Nanobody mutations against a DUF736 domain-containing protein

Target sequence: MTELSNFIRFNEDGTLSGNIASIAYDIDVAGEPYTSTNKDAPVYRIFAKSPRGRRVELGGIWKKKNQNGGDYLSLSVSTGHGRLNANLGRYPGQDDEDLMAVIPWD

Starting nanobody (VHH) sequence: QLQLVESGGGLVQAGGSLRLSCTASGSTGAMGWFRQGPGKEREFVASISRSGGSTYYADSVKGRFTISRDNAKNTLYLQMNSLKSEDTAVYYCAAFLRGNRPALFDHWGKGTRVTVSS

Structure prediction before any mutation:
């Protein structure tokens, strides 16, 4: 059974879970919904556990508009090995609307 | 158009309890509570799945607050025990409709005020 990597899953209770992974890191993440009157604020706060188990806020997910006016989600988090900036898109080979791929900008 | 109306807020002494209600005008997906204290940003409190089978709590309220829902009445509840002055806030009910991407809370009530005195 293949475990997923570089994904975000939107959970039934409105939270999220996921993973970000590269050659330098492999981090399981969790997210809480966030709201603010500030339109530049994220829509999720993203957390992970440090190696000794401390809850650390890594960054967030933002709701953005593409050039056609459609909504998409971007993720920006500090990995401890640099900042990951990514878009969330359809996870390849999965027919699950609550499962998204983490697609780095670069 | 989905509408959410909160009730049950009021003045309570520290250590006391309150129960908040939120009545929705129709069926919802996941629901949750947020709050905004004086001079603070709005923060997440708790959420619950459509079925009520999955719940999640912010660390600051774990063990003191209980979220629940009664889908026959389209009503969300927040039982708040062992209240502290830090719990003073306007409490907002939120919901999202299934199938709306991205999966965000996108419907909000006007809020109900809770004041915890010492």
């Amino acid at each position: 059974m293949t475990e997923l990597s570089n994904f975000i899953r939107f959970n039934e209770d409105g939270t999220l879970s996921g993973n970000i992974a590269s050659i330098a890191y492999d981090i399981d993440v969790a997210g809480e919904p966030y709201t603010s009157t500030n339109k530049d604020a994220p829509v999720y706060r993203i957390f992970a556990k440090s190696p000794r188990g401390r809850r650390v806020e890594l960054g967030g997910i933002w709701k953005k508009k593409n050039q056609n006016g459609g909504d998409y989600l971007s993720l920006s988090v500090s990995t401890g090995h640099g900042r990951l900036n990514a878009n969330l898109g359809r996870y390849p080979g999965q027919d699950d609307e609550d499962l998204m791929a983490v697609i780095p900008w670069d | 158009q989905l509408q959410l109306v909160e009730s049950g807020g009021g003045l309570v002494q520290a250590g006391g309890s309150l129960r908040l209600s939120c009545t929705a005008s129709g069926s919802t997906g996941a629901m949750g509570w947020f709050r905004q204290g004086p001079g603070k940003e709005r923060e997440f409190v708790a959420s619950i799945s459509r079925s009520g089978g999955s719940t999640y709590y912010a660390d600051s309220v774990k063990g003191r607050f209980t979220i629940s829902r009664d889908n026959a009445k389209n009503t969300l509840y927040l039982q708040m025990n062992s209240l502290k002055s830090e719990d003073t806030a306007v409490y907002y009910c939120a919901a999202f409709l299934r199938g709306n991407r991205p999966a965000l809370f996108d419907h909000w009530g006007k809020g109900t005020r809770v004041t915890v005195s010492s």

The site on the DUF736 protein combines strand residues F10, G14, T15, E32, P33, V43, Y44, R55, K63, D71, Y72 and L73 with loop residues E12, D13, Y34, T35, S36, E97 and D98. Each chain is numbered sequentially, without an antibody numbering scheme. All structures and effects on binding are computed, not measured, and may be mistaken. Each mutant is made from and compared with the reference, the best design so far, which is initially the starting nanobody.

1. Problem: What does the binder mutation A30N do? Solution: It is predicted to destabilize the complex greatly. A30 rests against target D13, whereas the mutant has no reliable binding pose. The space beside this loop may suit a methyl group better than a larger amide.

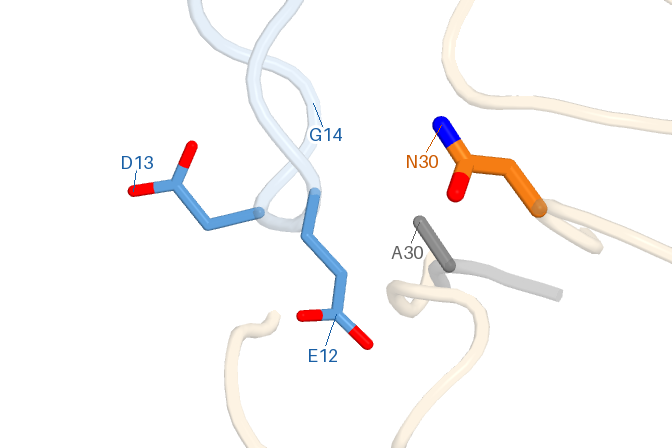
A30N is shown with the old side chain in gray, the new one in orange, and target E12, D13 and G14 in blue. These views use one predicted model apiece and draw its polar contacts as dashes; the description keeps to bonds found in a majority of the models.

2. Problem: How does I48P fare? Solution: This mutation is predicted to destabilize the complex. I48 only grazes target D13, so its direct contact hardly explains why the mutant's placement becomes uncertain. Proline lacks a backbone NH and may distort the strand carrying binder S47 and S49.

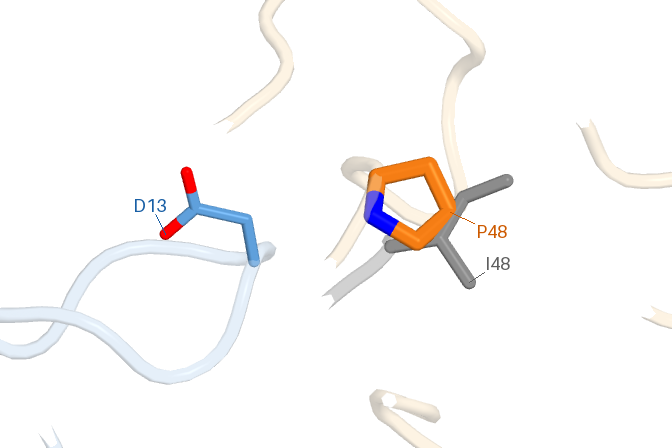
I48P is shown with target D13.

3. Problem: What follows from S49R? Solution: A less stable complex is predicted. The small S49 fits against target E12 and D13, and no clear pose emerges with arginine. Although its charge complements those acids, it probably needs more room than this position offers.

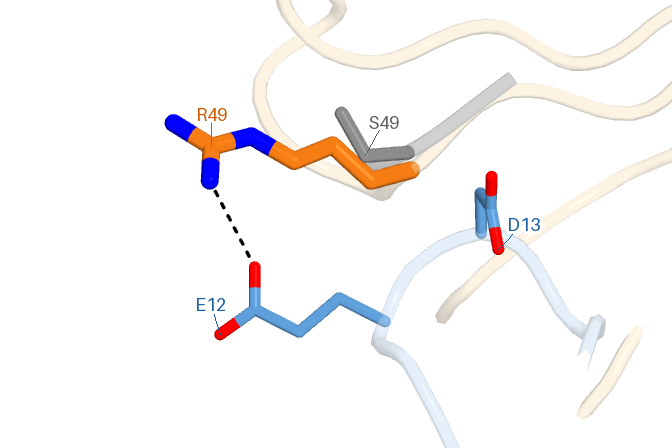
S49R appears beside target E12 and D13.

4. Problem: What happens when A30L and Y56F are combined? Solution: The pair is predicted to destabilize the complex strongly. In the reference, A30 meets target D13, while Y56 lies against target T15 and E32 and hydrogen-bonds to E32. The mutant cannot be placed reliably. Leucine's bulk, the missing tyrosine hydroxyl or both could be responsible.

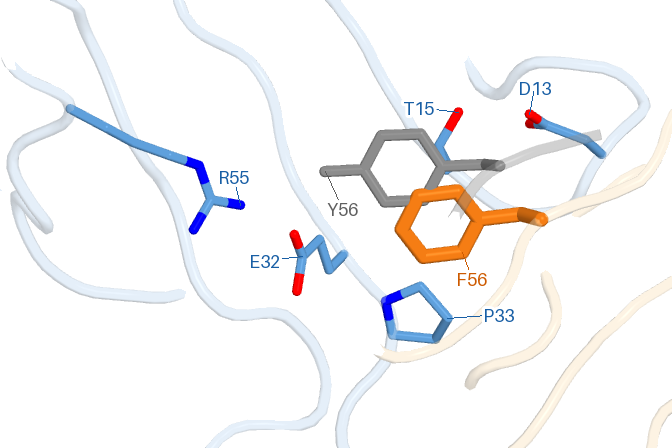
Y56F is shown with target D13, T15, E32, P33 and R55.

5. Problem: What is the effect of A103D? Solution: It is expected to destabilize the complex. A103 touches target F10 and makes a backbone hydrogen bond to target Y44, but the mutant's pose is uncertain. A carboxylate may be unwelcome beside an aromatic ring on a largely acidic surface.

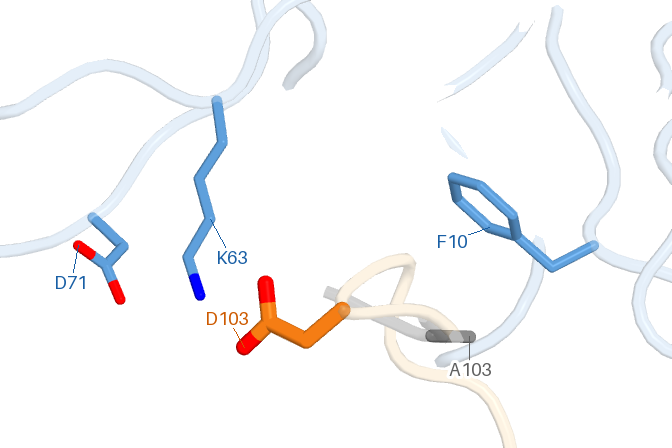
A103D, laid onto the earlier design's pose, is shown with target F10, K63 and D71.

6. Problem: How does S49Y compare with the reference? Solution: Severe destabilization is predicted. Serine's fit against target E12 and D13 gives way to an unresolved binding mode. As with arginine, crowding is a likely cause.

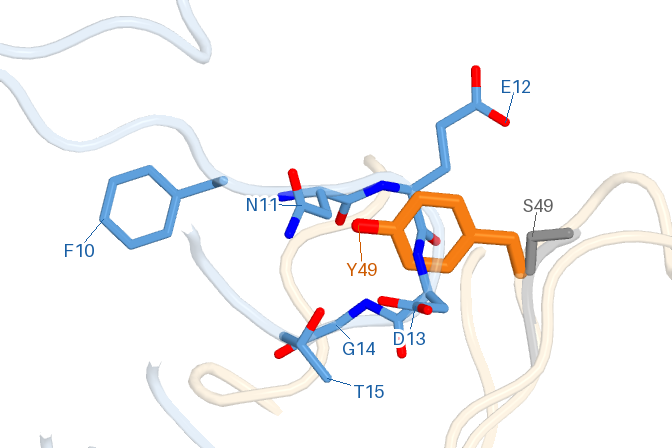
S49Y, laid onto the earlier design's pose, is shown with target residues F10 through T15.

7. Problem: What does A103R do? Solution: It is predicted to stabilize the complex greatly, and this mutant becomes the reference. R103 keeps alanine's contact with target F10 and the backbone hydrogen bond to target Y44, and reaches target D98 to form a salt bridge. Binder R101 also gains salt bridges to target E97 and D98. Arginine appears to suit both surfaces, offering a nonpolar stem to the ring and a positive tip to the acidic loop.

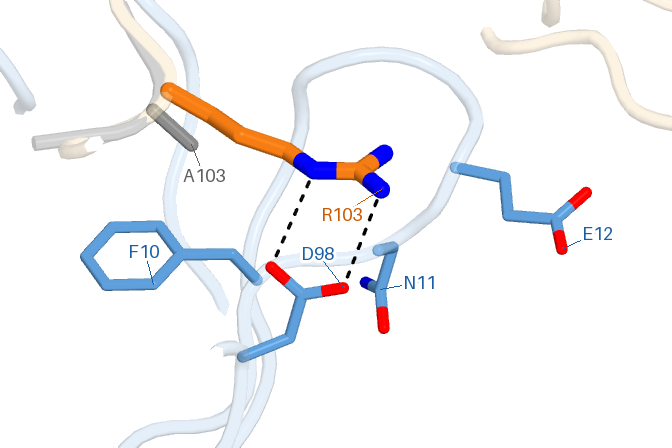
A103R is shown with target F10, N11, E12 and D98.

8. Problem: What follows from F105Q? Solution: The mutation is predicted to destabilize the complex. F105 covers target G14 and P33, whereas glutamine makes no lasting contact. Binder F34 and F96 pick up contacts with target Y34 and P33, respectively, but polar links from S54, Y56 and R101 to target D13, R55 and D98 disappear. A flat nonpolar ring probably fits this patch better than a flexible amide.

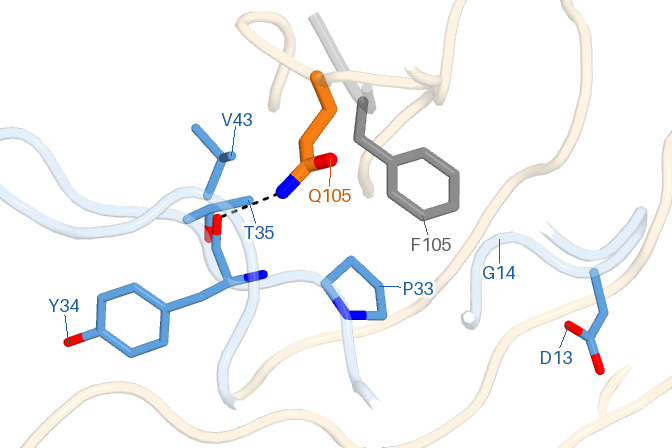
F105Q appears with target D13, G14, P33, Y34, T35 and V43.

9. Problem: How does G99P fare? Solution: Predicted stability is about the same, so the reference stays. Neither residue holds a contact with the target, and the binder loop seems to tolerate proline's rigidity. Target R55 trades a hydrogen bond with binder Y56 for a salt bridge with binder D59.

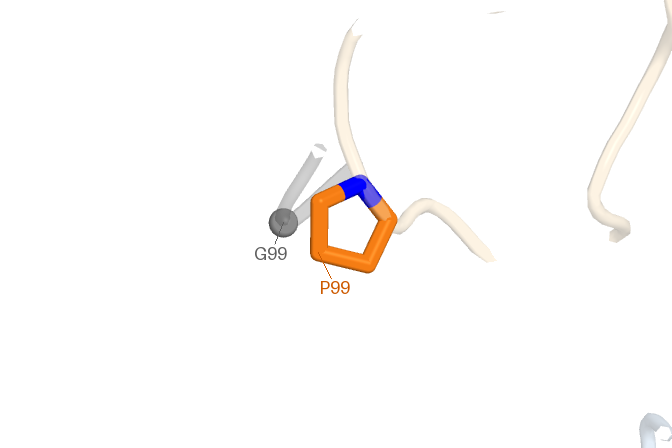
G99P is shown with no target residue close enough to be drawn.

10. Problem: What do R50L and Y56L do together? Solution: They are predicted to destabilize the complex sharply, leaving no dependable pose. R50 only brushes target E12, while Y56 contacts target T15 and hydrogen-bonds to target E32 and R55. Leucine's side chain cannot make those bonds, but removing a positive charge near E12 may also matter.

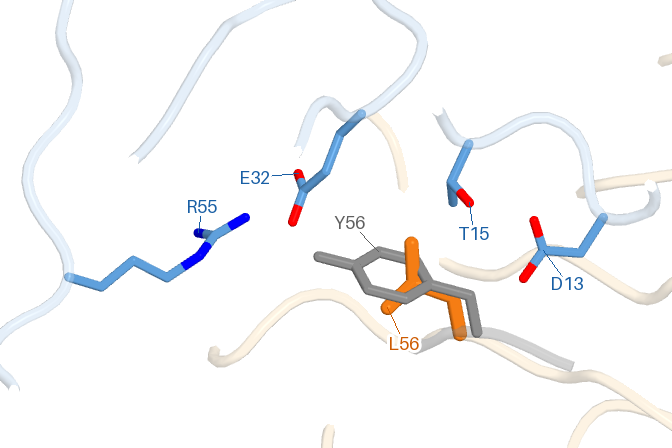
Y56L is shown with target D13, T15, E32 and R55.

11. Problem: What is the effect of R103Y? Solution: The complex is predicted to lose stability. Tyrosine preserves the contact with target F10 and the backbone bond to target Y44, but the salt bridge to target D98 becomes a hydrogen bond. Charge pairing seems to matter here, and a new salt bridge between binder D59 and target R55 does not compensate.

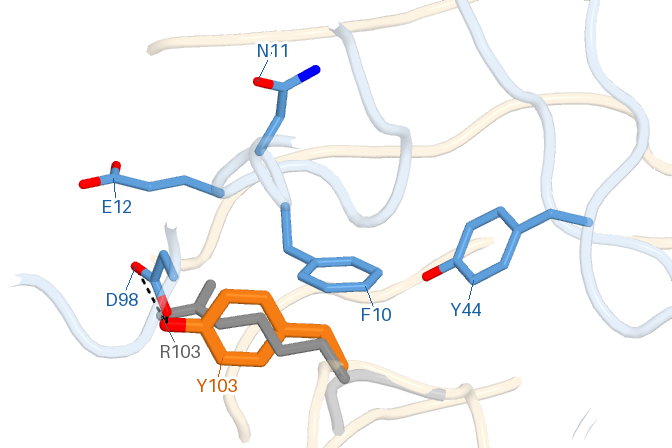
R103Y appears with target F10, N11, E12, Y44 and D98.

12. Problem: How does T55I compare with the reference? Solution: It is predicted to leave stability essentially unchanged and is not kept. Both side chains only skim target D13, although neighboring binder S54 now rests against that residue. The threonine hydroxyl appears dispensable.

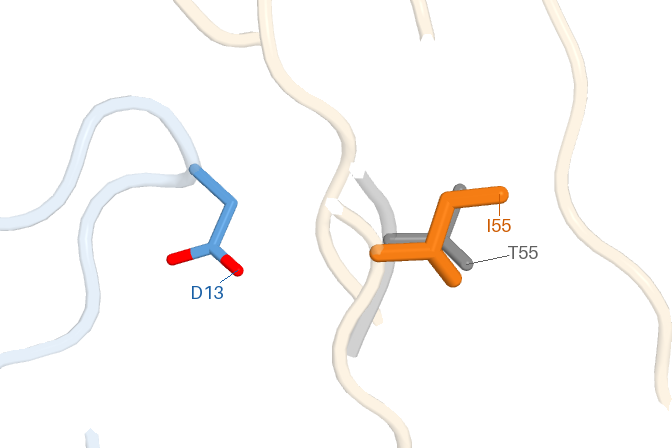
T55I is shown beside target D13.

13. Problem: What does S47K do? Solution: A large destabilization is predicted. S47 hydrogen-bonds to the backbone of target D13, and the lysine mutant has no well-defined pose. A long side chain probably prevents this close approach to the target loop.

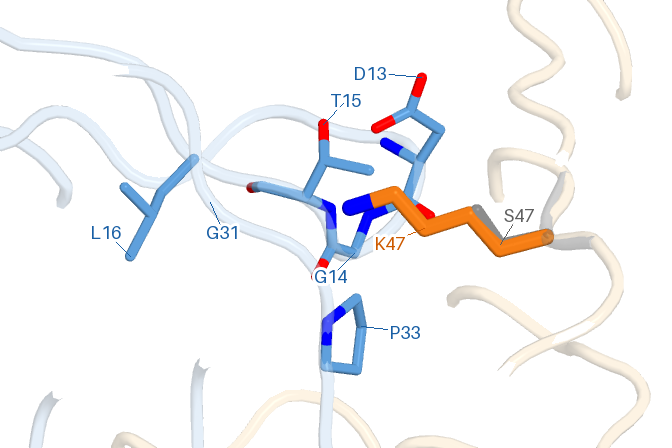
S47K, laid onto the earlier design's pose, is shown with target D13, G14, T15, L16, G31 and P33.

14. Problem: What happens with I48Y and R103L? Solution: Together they are predicted to destabilize the complex. Y48 loses isoleucine's marginal contact with target D13. L103 retains the contact with target F10 and the backbone bond to target Y44, but gives up the salt bridge to target D98. That loss plausibly outweighs new polar links from binder S51 and D59 to target E12 and R55, though the mutations' effects cannot be separated.

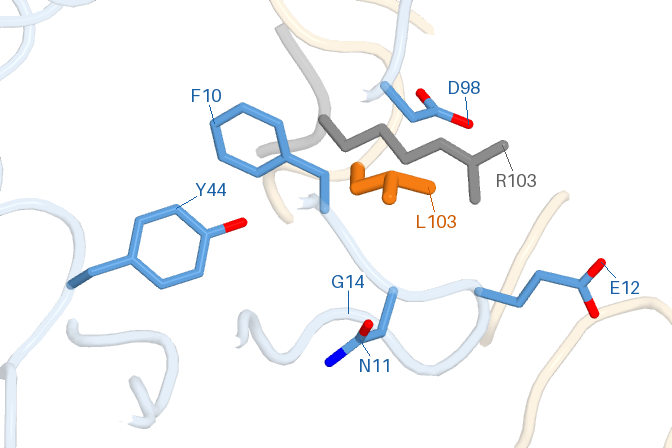
R103L is shown with target F10, N11, E12, G14, Y44 and D98.

15. Problem: How does F96I fare? Solution: It is predicted to stabilize the complex and joins A103R in the reference. F96 has no persistent target contact, and isoleucine only grazes target G14. Binder S54 and P102 settle against target D13 and F10, respectively, while R101 loses its salt bridge to target E97. The smaller residue may help the binder's loops adjust, but the contacts give no clear explanation.

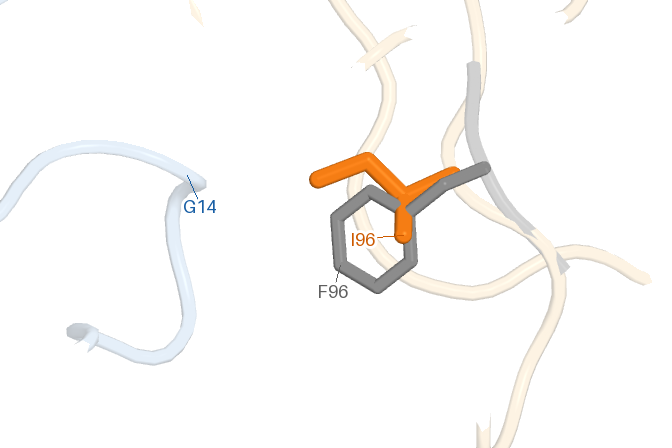
F96I appears beside target G14.

16. Problem: What do G53S and P102F do together? Solution: The pair is predicted to stabilize the complex, and both are carried forward. S53 lightly touches target E12, where glycine has no regular contact. P102 lies against target F10 and L73, whereas F102 spreads across target K63, D71, Y72 and L73 and makes a backbone hydrogen bond to target Y44. Binder R101 gains a hydrogen bond to the target D71 backbone, while F34 leaves target T35. The ring's broader coverage is a plausible cause, but neither mutation is tested alone.

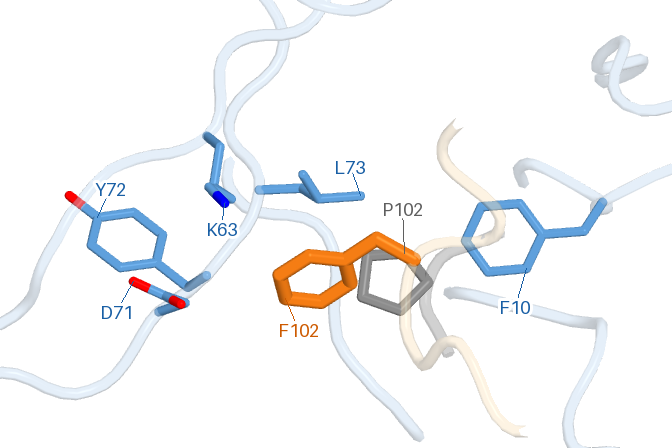
P102F is shown with target F10, K63, D71, Y72 and L73.

17. Problem: What follows from S47R? Solution: The mutation is expected to destabilize the complex greatly. Arginine keeps the hydrogen bond to the target D13 backbone and adds packing against target D13, G14 and P33. However, binder A30, F34 and F44 lose their respective contacts with target D13, P33 and E32. The long side chain seems to wedge the surfaces apart, consistent with the lysine result.

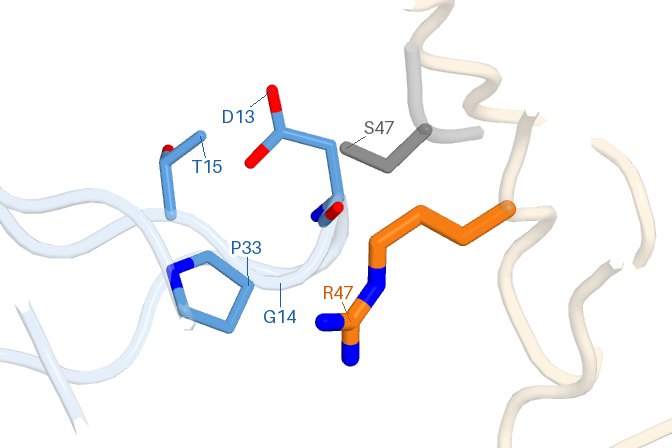
S47R appears with target D13, G14, T15 and P33.

18. Problem: What is the effect of S53T with L104D? Solution: The complex is predicted to be much less stable. T53 loses serine's faint contact with target E12. L104 nestles against target V43 and Y44, which aspartate abandons for a salt bridge with target K63. Links from binder F44, D59 and R101 to target E32, R55 and D71 are also lost. The new charge pair probably cannot replace the nonpolar packing, although S53T may contribute.

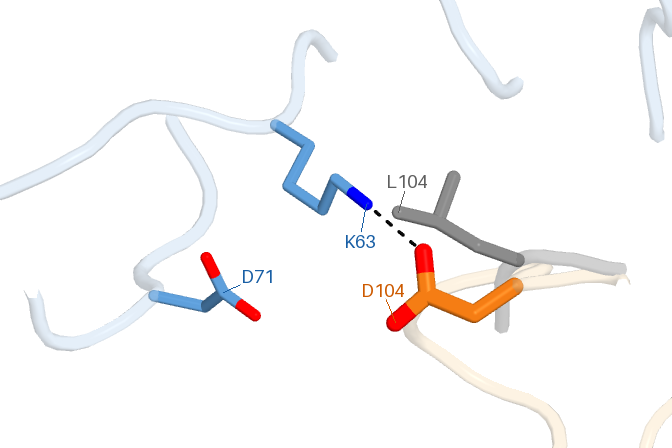
L104D is shown with target K63 and D71, with the old binder laid onto the new pose.

The best design overall is mutant 16, which carries G53S, F96I, P102F and A103R. Its interface is modelled with confidence, and its complex is predicted to be far more stable than that of the starting nanobody.

Final sequence: QLQLVESGGGLVQAGGSLRLSCTASGSTGAMGWFRQGPGKEREFVASISRSGSSTYYADSVKGRFTISRDNAKNTLYLQMNSLKSEDTAVYYCAAILRGNRFRLFDHWGKGTRVTVSS

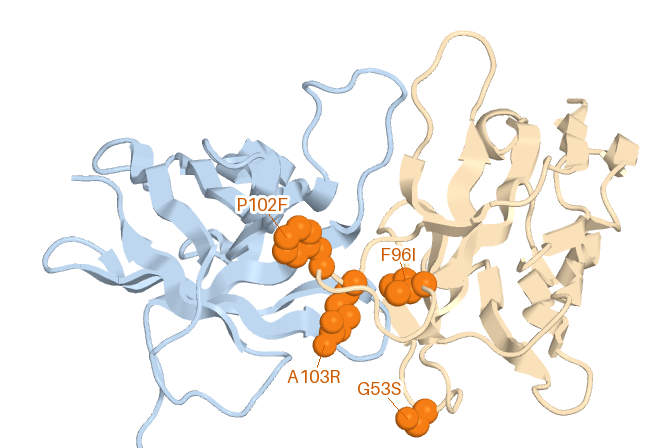
The whole final complex is shown with the target in pale blue, the binder in pale orange, and side chains that differ from the start as orange spheres.

Against this target, the predictions favor a binder loop that combines nonpolar coverage with a well-placed positive charge. The clearest preference is for arginine at 103, which lies against target F10 and pairs with target D98. Around it, F102 covers the target surface from D71 to L73 along with K63, L104 meets target V43 and Y44, and F105 rests on target P33. The evidence for F102 and L104 comes from paired mutations. At binder position 96, isoleucine is favored over phenylalanine despite little direct contact.

Facing the target's E12 and D13 loop, the predictions favor small side chains: alanine at 30 and serine at 47 and 49. They also support keeping Y56, which hydrogen-bonds to target E32 and R55, although it is never changed alone. The changes to avoid are added bulk at binder positions 30, 47 and 49, proline at 48, aspartate at 103 and probably 104, and glutamine at 105. Positive charge is predicted to help where it has room to reach an acidic partner, and to hurt where the surfaces already fit closely.